User: What is the target here, and which antibody is the starting point? These are the sequences I have.
Target: MAGHLQIGEVAERTGLSLRTIRYYGEVDLVSPSSRSEGGFRLYTEHDVERLQVVKRMKPLDFTLEEMREVLSVLDRLEAAGPADRADLLADLTRVRAEAEARRTRLRAKLDAAEAFLADLDRTLGA
Starting Fv, VH then VL: VH: QVQLVQSGAEVKKPGASVKVSCKASGYIFTDGDISWVRQAPGQGLEWMGVISGSGYPEYAQKLQGRVTMTTDTSTSTAYMELRSLRSDDTAVYYCARQDHKGLSVWGQGTTVTVSS VL: DIQMTQSPSSLSASVGDRVTITCRASEDIDKYVSWYQQKPGKAPKLLIYAADKLETGVPSRFSGSGSGTDFTLTISSLQPEDFATYYCQQYSSKDTFGQGTKLEIK

Backbone model:
Amino acid sequence: MAGHLQIGEVAERTGLSLRTIRYYGEVDLVSPSSRSEGGFRLYTEHDVERLQVVKRMKPLDFTLEEMREVLSVLDRLEAAGPADRADLLADLTRVRAEAEARRTRLRAKLDAAEAFLADLDRTLGA
Amino acid sequence: QVQLVQSGAEVKKPGASVKVSCKASGYIFTDGDISWVRQAPGQGLEWMGVISGSGYPEYAQKLQGRVTMTTDTSTSTAYMELRSLRSDDTAVYYCARQDHKGLSVWGQGTTVTVSS
Amino acid sequence: DIQMTQSPSSLSASVGDRVTITCRASEDIDKYVSWYQQKPGKAPKLLIYAADKLETGVPSRFSGSGSGTDFTLTISSLQPEDFATYYCQQYSSKDTFGQGTKLEIK
């Protein structure tokens, strides 16, 4: 069972709660790769990488379904031959464009907040 | 660095509702869950429920039907609303960040007093 | 729901004593236990997580052990500032607490 991790180690590496990791398995977002003879969830290093992808997408307000699709494209890219690879890379390019649009909206909000804080500082004499 | 700041003390009459806020800072709000724990005067800690950053709650069975937990990710704020208040709901209400360590960071507490 | 039975409910000890508090889970929770210290008028503070891992900034006189259903918190040499109430908590499924142990310094 080299390369298999129990949920506690996955939690330590990701910083996620056990509840959250189990939930992602229950909704088929990131399922454990196998179970031990004692019934413990077993994860691979690849499953941990999938969880890190989910963590990075959550602050950008991607939905569960959107995250599932991105993980599916990434999985299929690993197995893709040259003919399928171009379409899958096009799918990732669309995901990148959406992530960039969300980054731009967050930047605009940050800029507005910085401007308001500057207004307050001027009033407060800071 | 990680901080949870709760709304101020509340005084309520029986039958009313209370909604306590918990504003998080110093971490990515969606990385952790927010648990709610209350403590009646002179009593132990009682888990009320938990809500993920994505808005999926789970409640203690004894409070099912009276409690609603929500989040607003745009303000990194969690809310707990307890309805149909009774005098034995008088307590300090805490929010806490739940992560791989359990309840790693706690808010300062919100005193809710239910009296006629 | 998983019940946590904590004992003793209170104890008195002197500065320098070794103190042990125990917690029993109603079912196997592996190592997913945390221990908290609460002083009067304050929020609880995390001491130990994953049964035996010391949180940052917690003095090394605190230690935890156990797995499965039986867990202990040990203070190796009690200090005056350790006067507090201590709670175990399982985080395997929902978050349930032990009843607490009030530690009084003689």
């Amino acid at each position: 069972m080299a390369g298999h991790l129990q949920i506690g180690e996955v939690a330590e590496r990701t910083g996620l709660s056990l509840r959250t990791i189990r939930y992602y398995g229950e909704v088929d977002l990131v399922s454990p790769s196998s179970r031990s003879e004692g019934g413990f969830r077993l994860y691979t290093e690849h499953d941990v990488e999938r969880l890190q992808v989910v963590k990075r997408m959550k602050p950008l307000d991607f939905t569960l379904e959107e995250m599932r699709e991105v993980l599916s494209v990434l999985d299929r890219l690993e197995a893709a031959g040259p003919a399928d690879r171009a379409d899958l890379l096009a799918d990732l390019t669309r995901v990148r464009a959406e992530a960039e649009a969300r980054r731009t909206r967050l930047r605009a909000k940050l800029d507005a907040a910085e401007a308001f804080l500057a207004d307050l500082d001027r009033t407060l004499g800071a | 660095q990680v901080q949870l700041v709760q709304s101020g003390a509340e005084v309520k009459k029986p039958g009313a509702s209370v909604k306590v806020s918990c504003k998080a800072s110093g971490y990515i709000f969606t990385d952790g869950d927010i648990s709610w724990v209350r403590q009646a005067p002179g009593q132990g800690l009682e888990w009320m429920g938990v809500i993920s950053g994505s808005g999926y709650p789970e409640y203690a069975q004894k409070l099912q039907g009276r409690v609603t937990m929500t989040t607003d990710t745009s303000t990194s704020t969690a809310y707990m609303e307890l309805r149909s208040l009774r005098s034995d709901d008088t307590a300090v209400y805490y929010c806490a960040r739940q992560d791989h360590k359990g309840l790693s960071v706690w808010g300062q507490g919100t005193t809710v007093t239910v009296s006629s | 729901d998983i019940q946590m039975t904590q004992s003793p409910s209170s104890l008195s000890a002197s500065v320098g004593d070794r103190v042990t508090i125990t917690c029993r889970a109603s079912e196997d929770i592996d190592k997913y236990v945390s221990w908290y210290q609460q002083k009067p008028g304050k929020a609880p503070k995390l001491l130990i997580y994953a049964a035996d891992k010391l949180e940052t900034g917690v003095p090394s006189r605190f230690s935890g052990s156990g797995s499965g259903t039986d867990f202990t918190l040990t203070i190796s040499s009690l200090q005056p500032e350790d006067f507090a109430t201590y709670y175990c908590q399982q985080y395997s499924s929902k978050d349930t607490f032990g009843q607490g142990t009030k530690l009084e310094i003689k």

Expert: The target is a DNA-binding transcriptional regulator of the MerR family, from Actinomycetes. Numbering below runs sequentially along each chain. The structures and the verdicts on them are both computed, not measured: each variant is judged on its modelled complex with the target.

User: What does the site look like, and how does the starting Fv meet it?

Expert: The site mixes a small nonpolar area (Ile7, Ala11, Leu18) with many positive charges (Arg19, Arg22, Lys55, Lys58) and one nearby acid, Glu12. In the model, VH Asp33 and Glu58 pair with target Arg19, VH His100 sits against Ala11, Glu12 and Gly15, and VL Tyr32 covers Ile7, Gly8 and Leu18. The starting Fv is the first template, meaning the best design so far.

User: Take a variant with three substitutions: VH Asp33Leu in CDR-H1, VH Pro57Leu in CDR-H2 and VL Ser92Gly in CDR-L3. How does it fare?

Expert: It is strongly disfavored by the calculation, so the template stays. Asp33 hydrogen-bonds to target Ser17 and Thr20 and forms a salt bridge with Arg19. Pro57 makes only slight contact with Arg19, and Ser92 offers a backbone hydrogen bond to Arg22. The variant gives no reliable modelled pose. Leucine cannot replace the charge of Asp33, which probably contributes, though the three changes can't be separated.

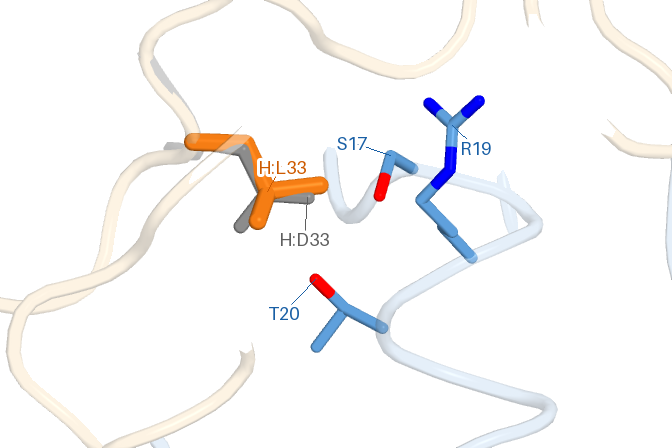
VH Asp33Leu beside target Ser17, Arg19 and Thr20, with the old side chain gray, the new one orange and the target's residues blue. Throughout, dashed lines are the polar contacts of just the one model drawn; a bond that most other predictions lack is treated as absent in the text.

User: Next, VH Gly55Asp in CDR-H2 together with VL Tyr32His in CDR-L1?

Expert: This pair is computed to be favorable, and both substitutions enter the template. The contacts don't show why. Asp55 has no steady partner on the target, just like the glycine before it. His32 keeps its packing on Leu18 but gives up Ile7, Gly8 and the tyrosine side chain's hydrogen bond to the Gly8 backbone.

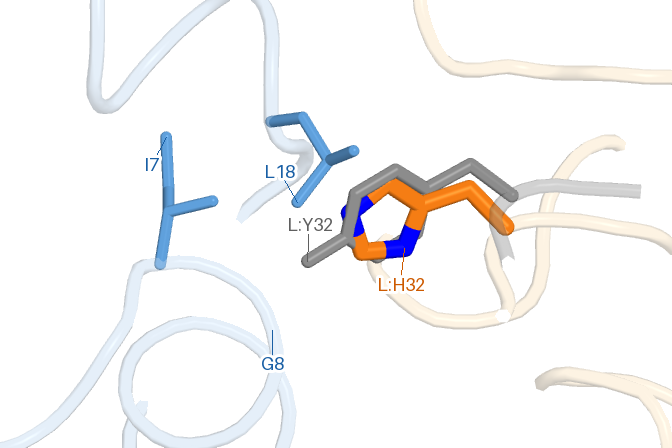
VL Tyr32His beside target Ile7, Gly8 and Leu18.

User: And VH Ile28Lys, Val50Gln and Pro57Met, all made at once?

Expert: The calculation comes down heavily against it; the substitutions are expected to hurt, and the template is unchanged. Ile28 packs on target Pro59, Val50 packs on Arg19, and Pro57 grazes Arg19. None of the replacements can be placed with confidence. One likely factor is charge: Lys28 brings a positive group to an area that already holds Lys55 and Lys58. The other two changes may matter as well.

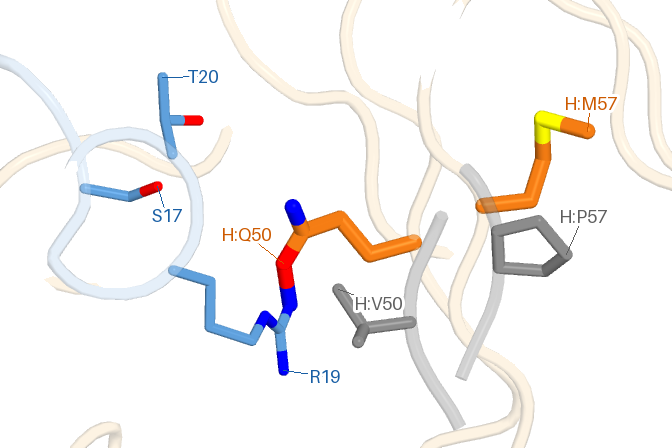
VH Val50Gln and Pro57Met beside target Ser17, Arg19 and Thr20.

User: What about VH Ser54Gly in CDR-H2, VH His100Phe in CDR-H3 and VL Lys94Thr in CDR-L3?

Expert: The combination is expected to help, and all three are carried forward. Phe100 keeps the histidine's contacts with Ala11, Glu12 and Gly15, and its nonpolar ring plausibly suits Ala11 better. Ser54 loses its hydrogen bond to Lys58, but the Gly53 backbone now makes one there. VH Ser52 gains a hydrogen bond to Arg19, while Asp33 drops its salt bridge with Arg19 and keeps Ser17 and Thr20. VL residue 94 has no steady contact before or after. The credit is shared.

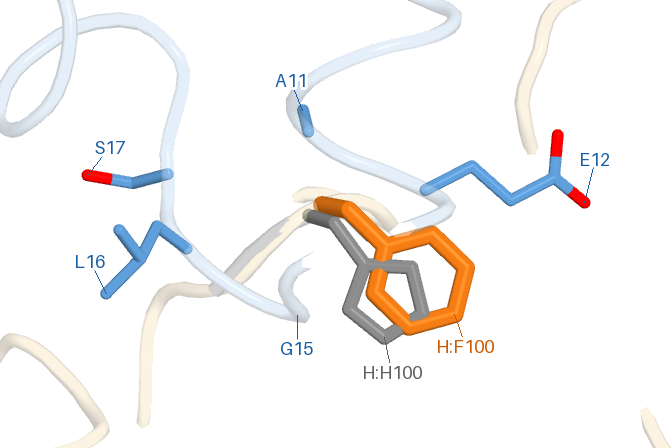
VH His100Phe beside target Ala11, Glu12, Gly15, Leu16 and Ser17.

User: Suppose VL His32 goes back to tyrosine, alongside VH Gly32Asp in CDR-H1.

Expert: That variant is disfavored by the calculation, and the template keeps VL His32 and VH Gly32. Tyr32 does recover Ile7, Gly8 and the hydrogen bond to the Gly8 backbone, so the tally of contacts alone would suggest the opposite. VH residue 32 has no steady contact with the target in either form. The contacts leave this result unexplained, and the two changes aren't separated.

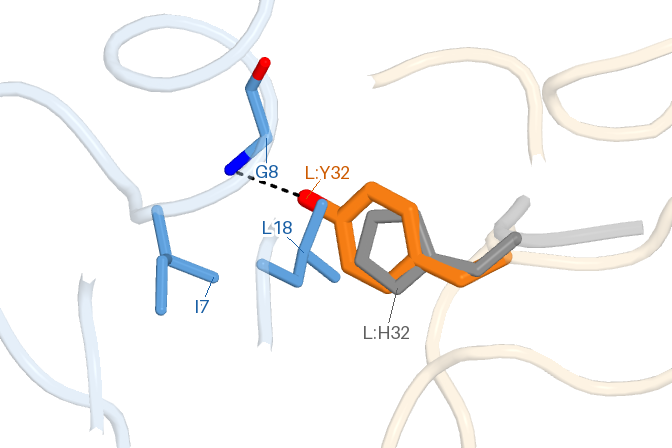
VL His32Tyr beside target Ile7, Gly8 and Leu18.

User: Now a single substitution in CDR-H3: VH Phe100Thr?

Expert: It is computed to be very unfavorable, so phenylalanine stays. Thr100 still reaches Ala11 and Gly15 but loses Glu12, and VH Ile28 no longer packs on Pro59. A new salt bridge between VH Asp55 and Lys58 doesn't make up for this. Threonine is probably too small to fill the space the aromatic ring occupies.

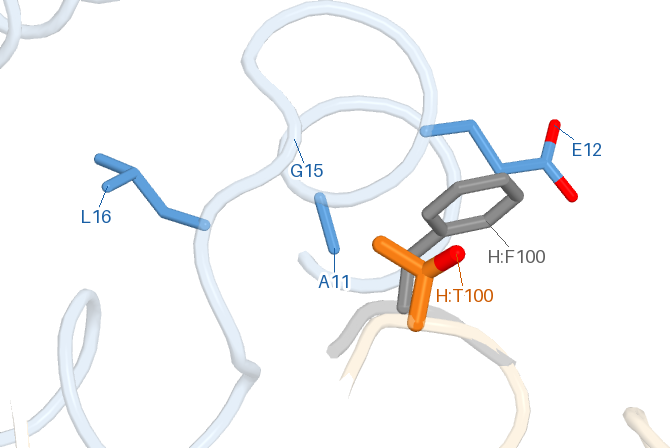
VH Phe100Thr beside target Ala11, Glu12, Gly15 and Leu16.

User: How about VH Asp33Met with VH Gly53Glu?

Expert: Both stay out: the pair is expected to hurt badly. In the template, Asp33 hydrogen-bonds to Ser17 and Thr20, and the Gly53 backbone does so to Lys58. The variant has no dependable pose, so its new contacts can't be read. Methionine, like leucine earlier, lacks the acid's charge and polarity, which is a plausible reason, but Glu53 may share the blame.

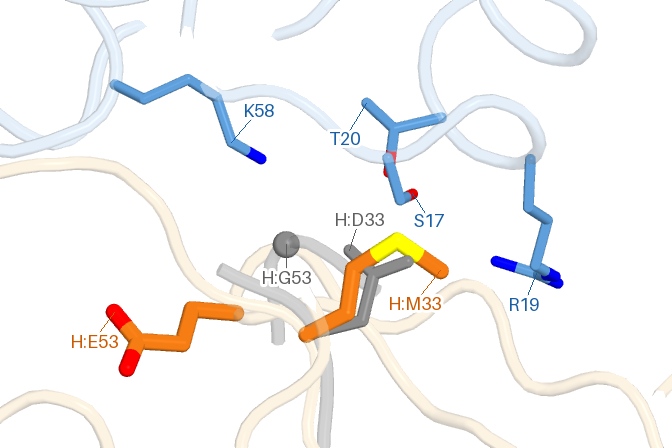
VH Asp33Met and Gly53Glu, laid onto the earlier design's pose, beside target Ser17, Arg19, Thr20 and Lys58.

User: Does VH Phe100Tyr, on its own, change anything?

Expert: It is computed to be neutral, about level with the template, and it isn't adopted. Tyr100 holds the same three residues, Ala11, Glu12 and Gly15, and VH Asp55 gains a salt bridge with Lys58. The two side chains are both aromatic and close in size, which likely explains the tie.

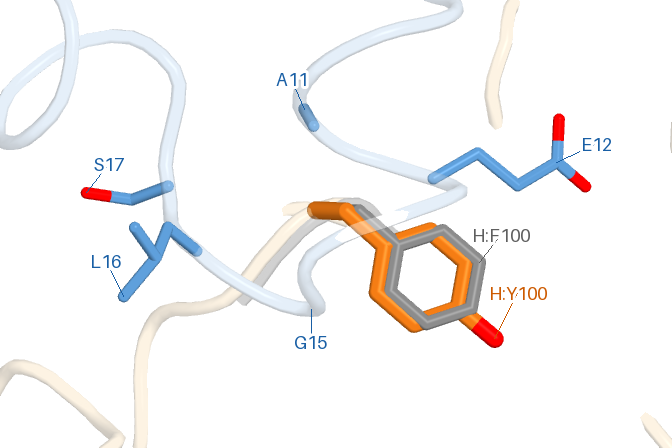
VH Phe100Tyr beside target Ala11, Glu12, Gly15, Leu16 and Ser17.

User: And VH Phe100Val, paired with VH Gly53Asn?

Expert: Strongly disfavored by the calculation; the template is unchanged. Val100 touches Ala11 and Gly15 but not Glu12, the same loss seen with threonine, and it too is smaller than an aromatic ring. Asn53 makes only faint contact with Lys58 in place of the glycine's backbone hydrogen bond. VH Ile28 and Thr30 also lose Pro59 and Lys58. How much each substitution costs is unknown.

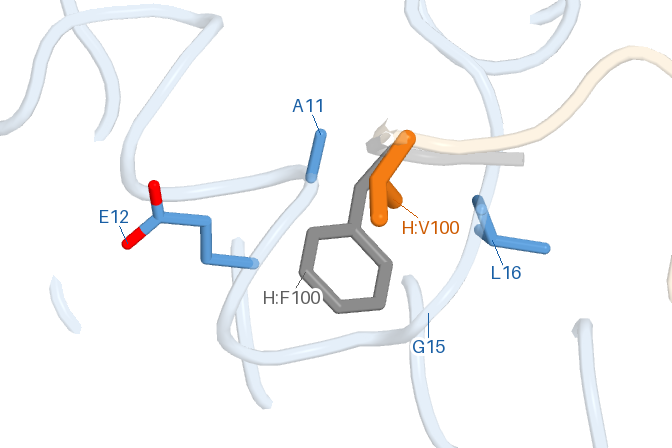
VH Phe100Val beside target Ala11, Glu12, Gly15 and Leu16.

User: In CDR-H1, what does VH Thr30Ile do?

Expert: It is computed to be unfavorable, and Thr30 remains. Threonine packs on Lys58, whereas Ile30 finds no steady partner, and the neighboring VH Asp31 lets go of Lys55. A purely nonpolar side chain is probably a poor match for a charged lysine.

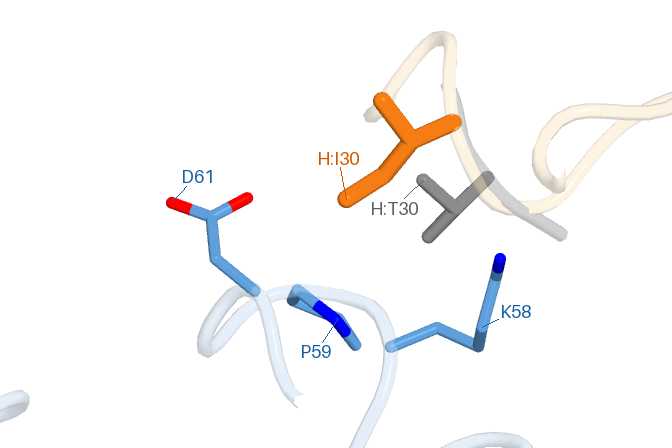
VH Thr30Ile beside target Lys58, Pro59 and Asp61.

User: VH Gly32Ala is a very small change in the same loop. Is it noticeable?

Expert: Yes, it is favored by the calculation, and Ala32 joins the template. Neither glycine nor alanine has a steady contact with the target, and no other contact changes, so the interface offers no explanation.

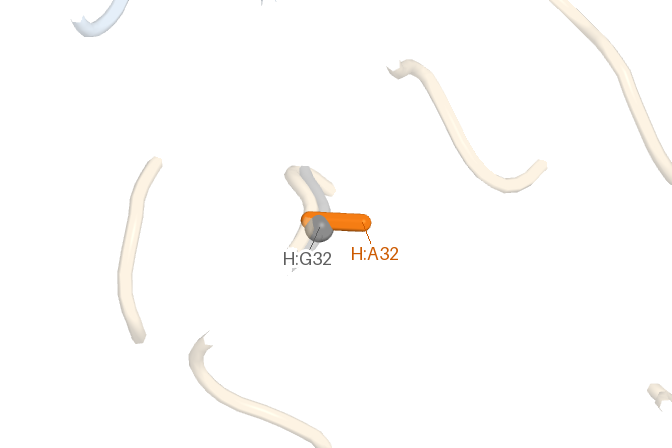
VH Gly32Ala, with no target residue close enough to be drawn.

User: Next, VH Ile28Val with VH Ser52Trp in CDR-H2?

Expert: The pair is expected to hurt, and neither is kept. Val28 still packs on Pro59. Trp52 trades the serine's hydrogen bond to Arg19 for packing on Thr20, Tyr24 and Lys58, while VH Tyr56 stops packing on Arg19. The bulk of tryptophan may disturb the grip on Arg19, though the valine isn't cleared.

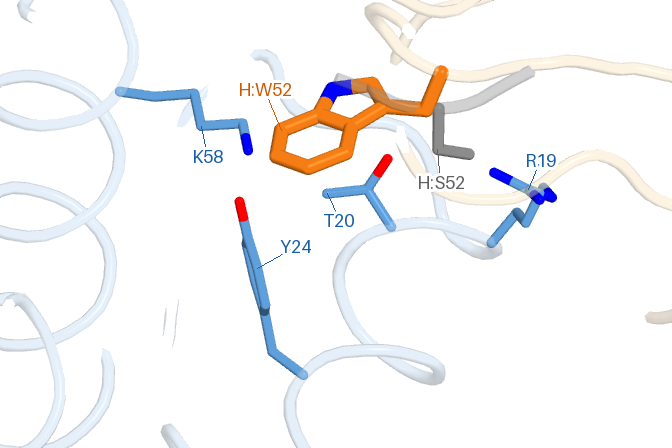
VH Ser52Trp beside target Arg19, Thr20, Tyr24 and Lys58.

User: What if VH Asp31 becomes serine?

Expert: Asp31Ser is disfavored by the calculation, so the aspartate stays. Asp31 packs on Lys55; Ser31 only brushes Leu16. VH Thr30 also loses Lys58, and the Tyr56 backbone loses its hydrogen bond to Arg19. Removing a negative charge beside a lysine is the likely cost.

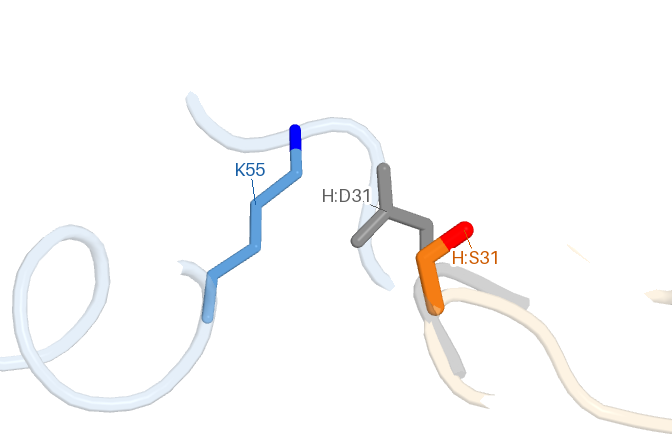
VH Asp31Ser beside target Lys55.

User: Then VH Tyr56Trp, VH Asp99Glu and, in the VL framework, Tyr49Met?

Expert: Together they are computed to be very unfavorable, and the template holds. Trp56 still packs on Arg19 and Tyr23, but the backbone hydrogen bond to Arg19 is gone. Glu99 retains slight contact with Gly15 and Ser17 and loses Leu16; Met49 loses a faint touch on Glu12. These contact losses look modest beside so large a drop, and no single change can be blamed.

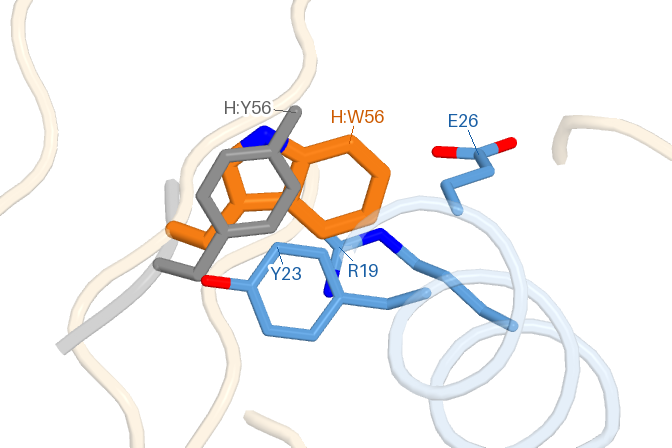
VH Tyr56Trp beside target Arg19, Tyr23 and Glu26.

User: VH Gly53Asp puts an acid near Lys58. What happens?

Expert: Almost nothing overall: it is computed to be neutral, and glycine is retained. Asp53 packs on Tyr23, Tyr24 and Lys58, hydrogen-bonds to Tyr24 and forms a salt bridge with Lys58, replacing the glycine's backbone hydrogen bond. The opposite charges suit each other, yet the added contacts bring no predicted gain.

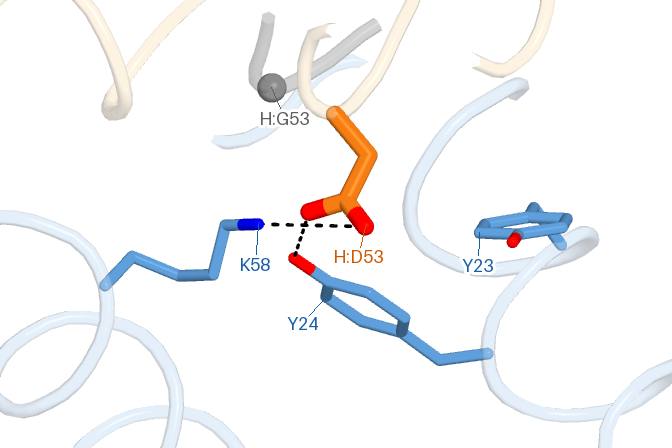
VH Gly53Asp beside target Tyr23, Tyr24 and Lys58.

User: And VH Ile28Asn with VH Asp99Thr?

Expert: This variant is expected to hurt, and the template stays. Asn28 loses the packing on Pro59, probably because it is more polar than isoleucine. Thr99 keeps the same slight contacts with Gly15, Leu16 and Ser17. VH Asp55 gains a salt bridge with Lys58, which doesn't rescue the result. The effect of Asp99Thr isn't isolated.

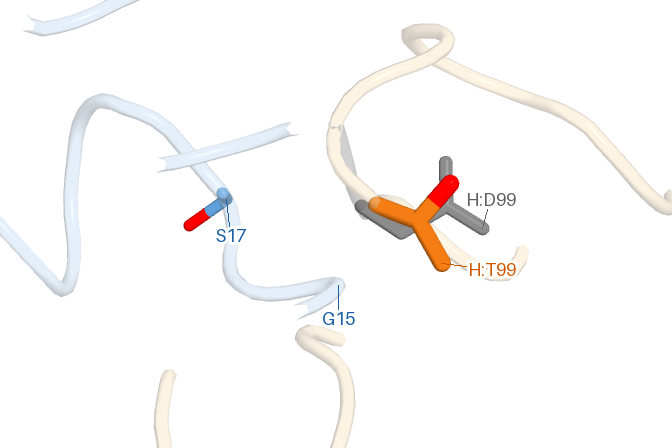
VH Asp99Thr beside target Gly15 and Ser17.

User: What about VH Glu58Asp in CDR-H2?

Expert: It is computed to be neutral, so Glu58 stays. Either acid forms the salt bridge with Arg19, and keeping that negative charge probably accounts for the tie.

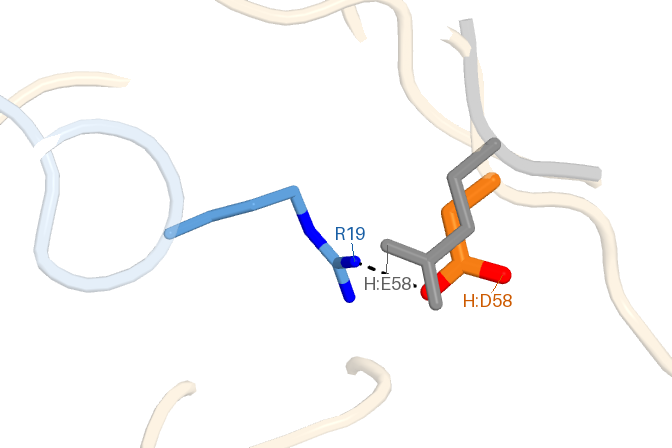
VH Glu58Asp beside target Arg19.

User: Which design comes out best overall?

Expert: The best is the template carrying VH Gly32Ala, Ser54Gly, Gly55Asp and His100Phe, with VL Tyr32His and Lys94Thr. It is very strongly favored over the starting Fv by the calculation; real binding is unknown.
Best Fv, VH then VL: VH: QVQLVQSGAEVKKPGASVKVSCKASGYIFTDADISWVRQAPGQGLEWMGVISGGDYPEYAQKLQGRVTMTTDTSTSTAYMELRSLRSDDTAVYYCARQDFKGLSVWGQGTTVTVSS VL: DIQMTQSPSSLSASVGDRVTITCRASEDIDKHVSWYQQKPGKAPKLLIYAADKLETGVPSRFSGSGSGTDFTLTISSLQPEDFATYYCQQYSSTDTFGQGTKLEIK

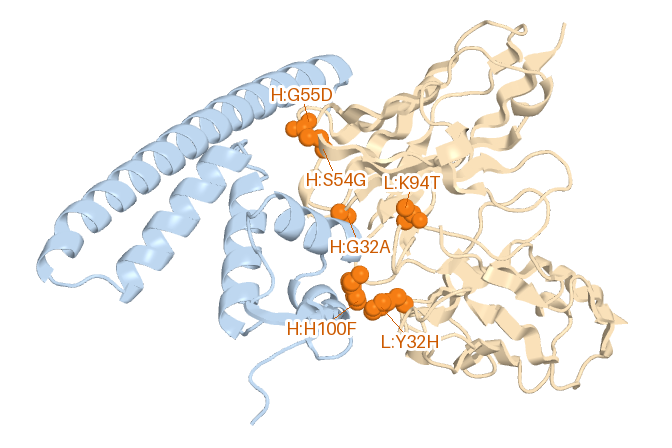
The whole final complex, with the target pale blue, the binder pale orange and the side chains that differ from the start as orange spheres.

User: So what does this target want from a binder?

Expert: The predictions favor acids facing its positive charges. VH Asp31 near Lys55 has the clearest support, since serine alone is worse there. At VH 58, glutamate and aspartate serve equally against Arg19. VH Asp33, bonded to Ser17 and Thr20, looks important, but leucine and methionine were tried only alongside other changes.

They also favor an aromatic side chain at VH 100 against Ala11, Glu12 and Gly15: phenylalanine and tyrosine tie, threonine alone is far worse, and valine fails in company. VH Thr30 suits Lys58 better than isoleucine does. A nonpolar VH Ile28 on Pro59 seems sensible, though no variant isolates it.

What to avoid is small side chains at VH 100, loss of the acid at VH 31 and, more tentatively, tryptophan at VH 52 or 56. Counting contacts is also a poor guide: VH Gly53Asp adds several without predicted benefit, while VH Gly32Ala helps without touching the target.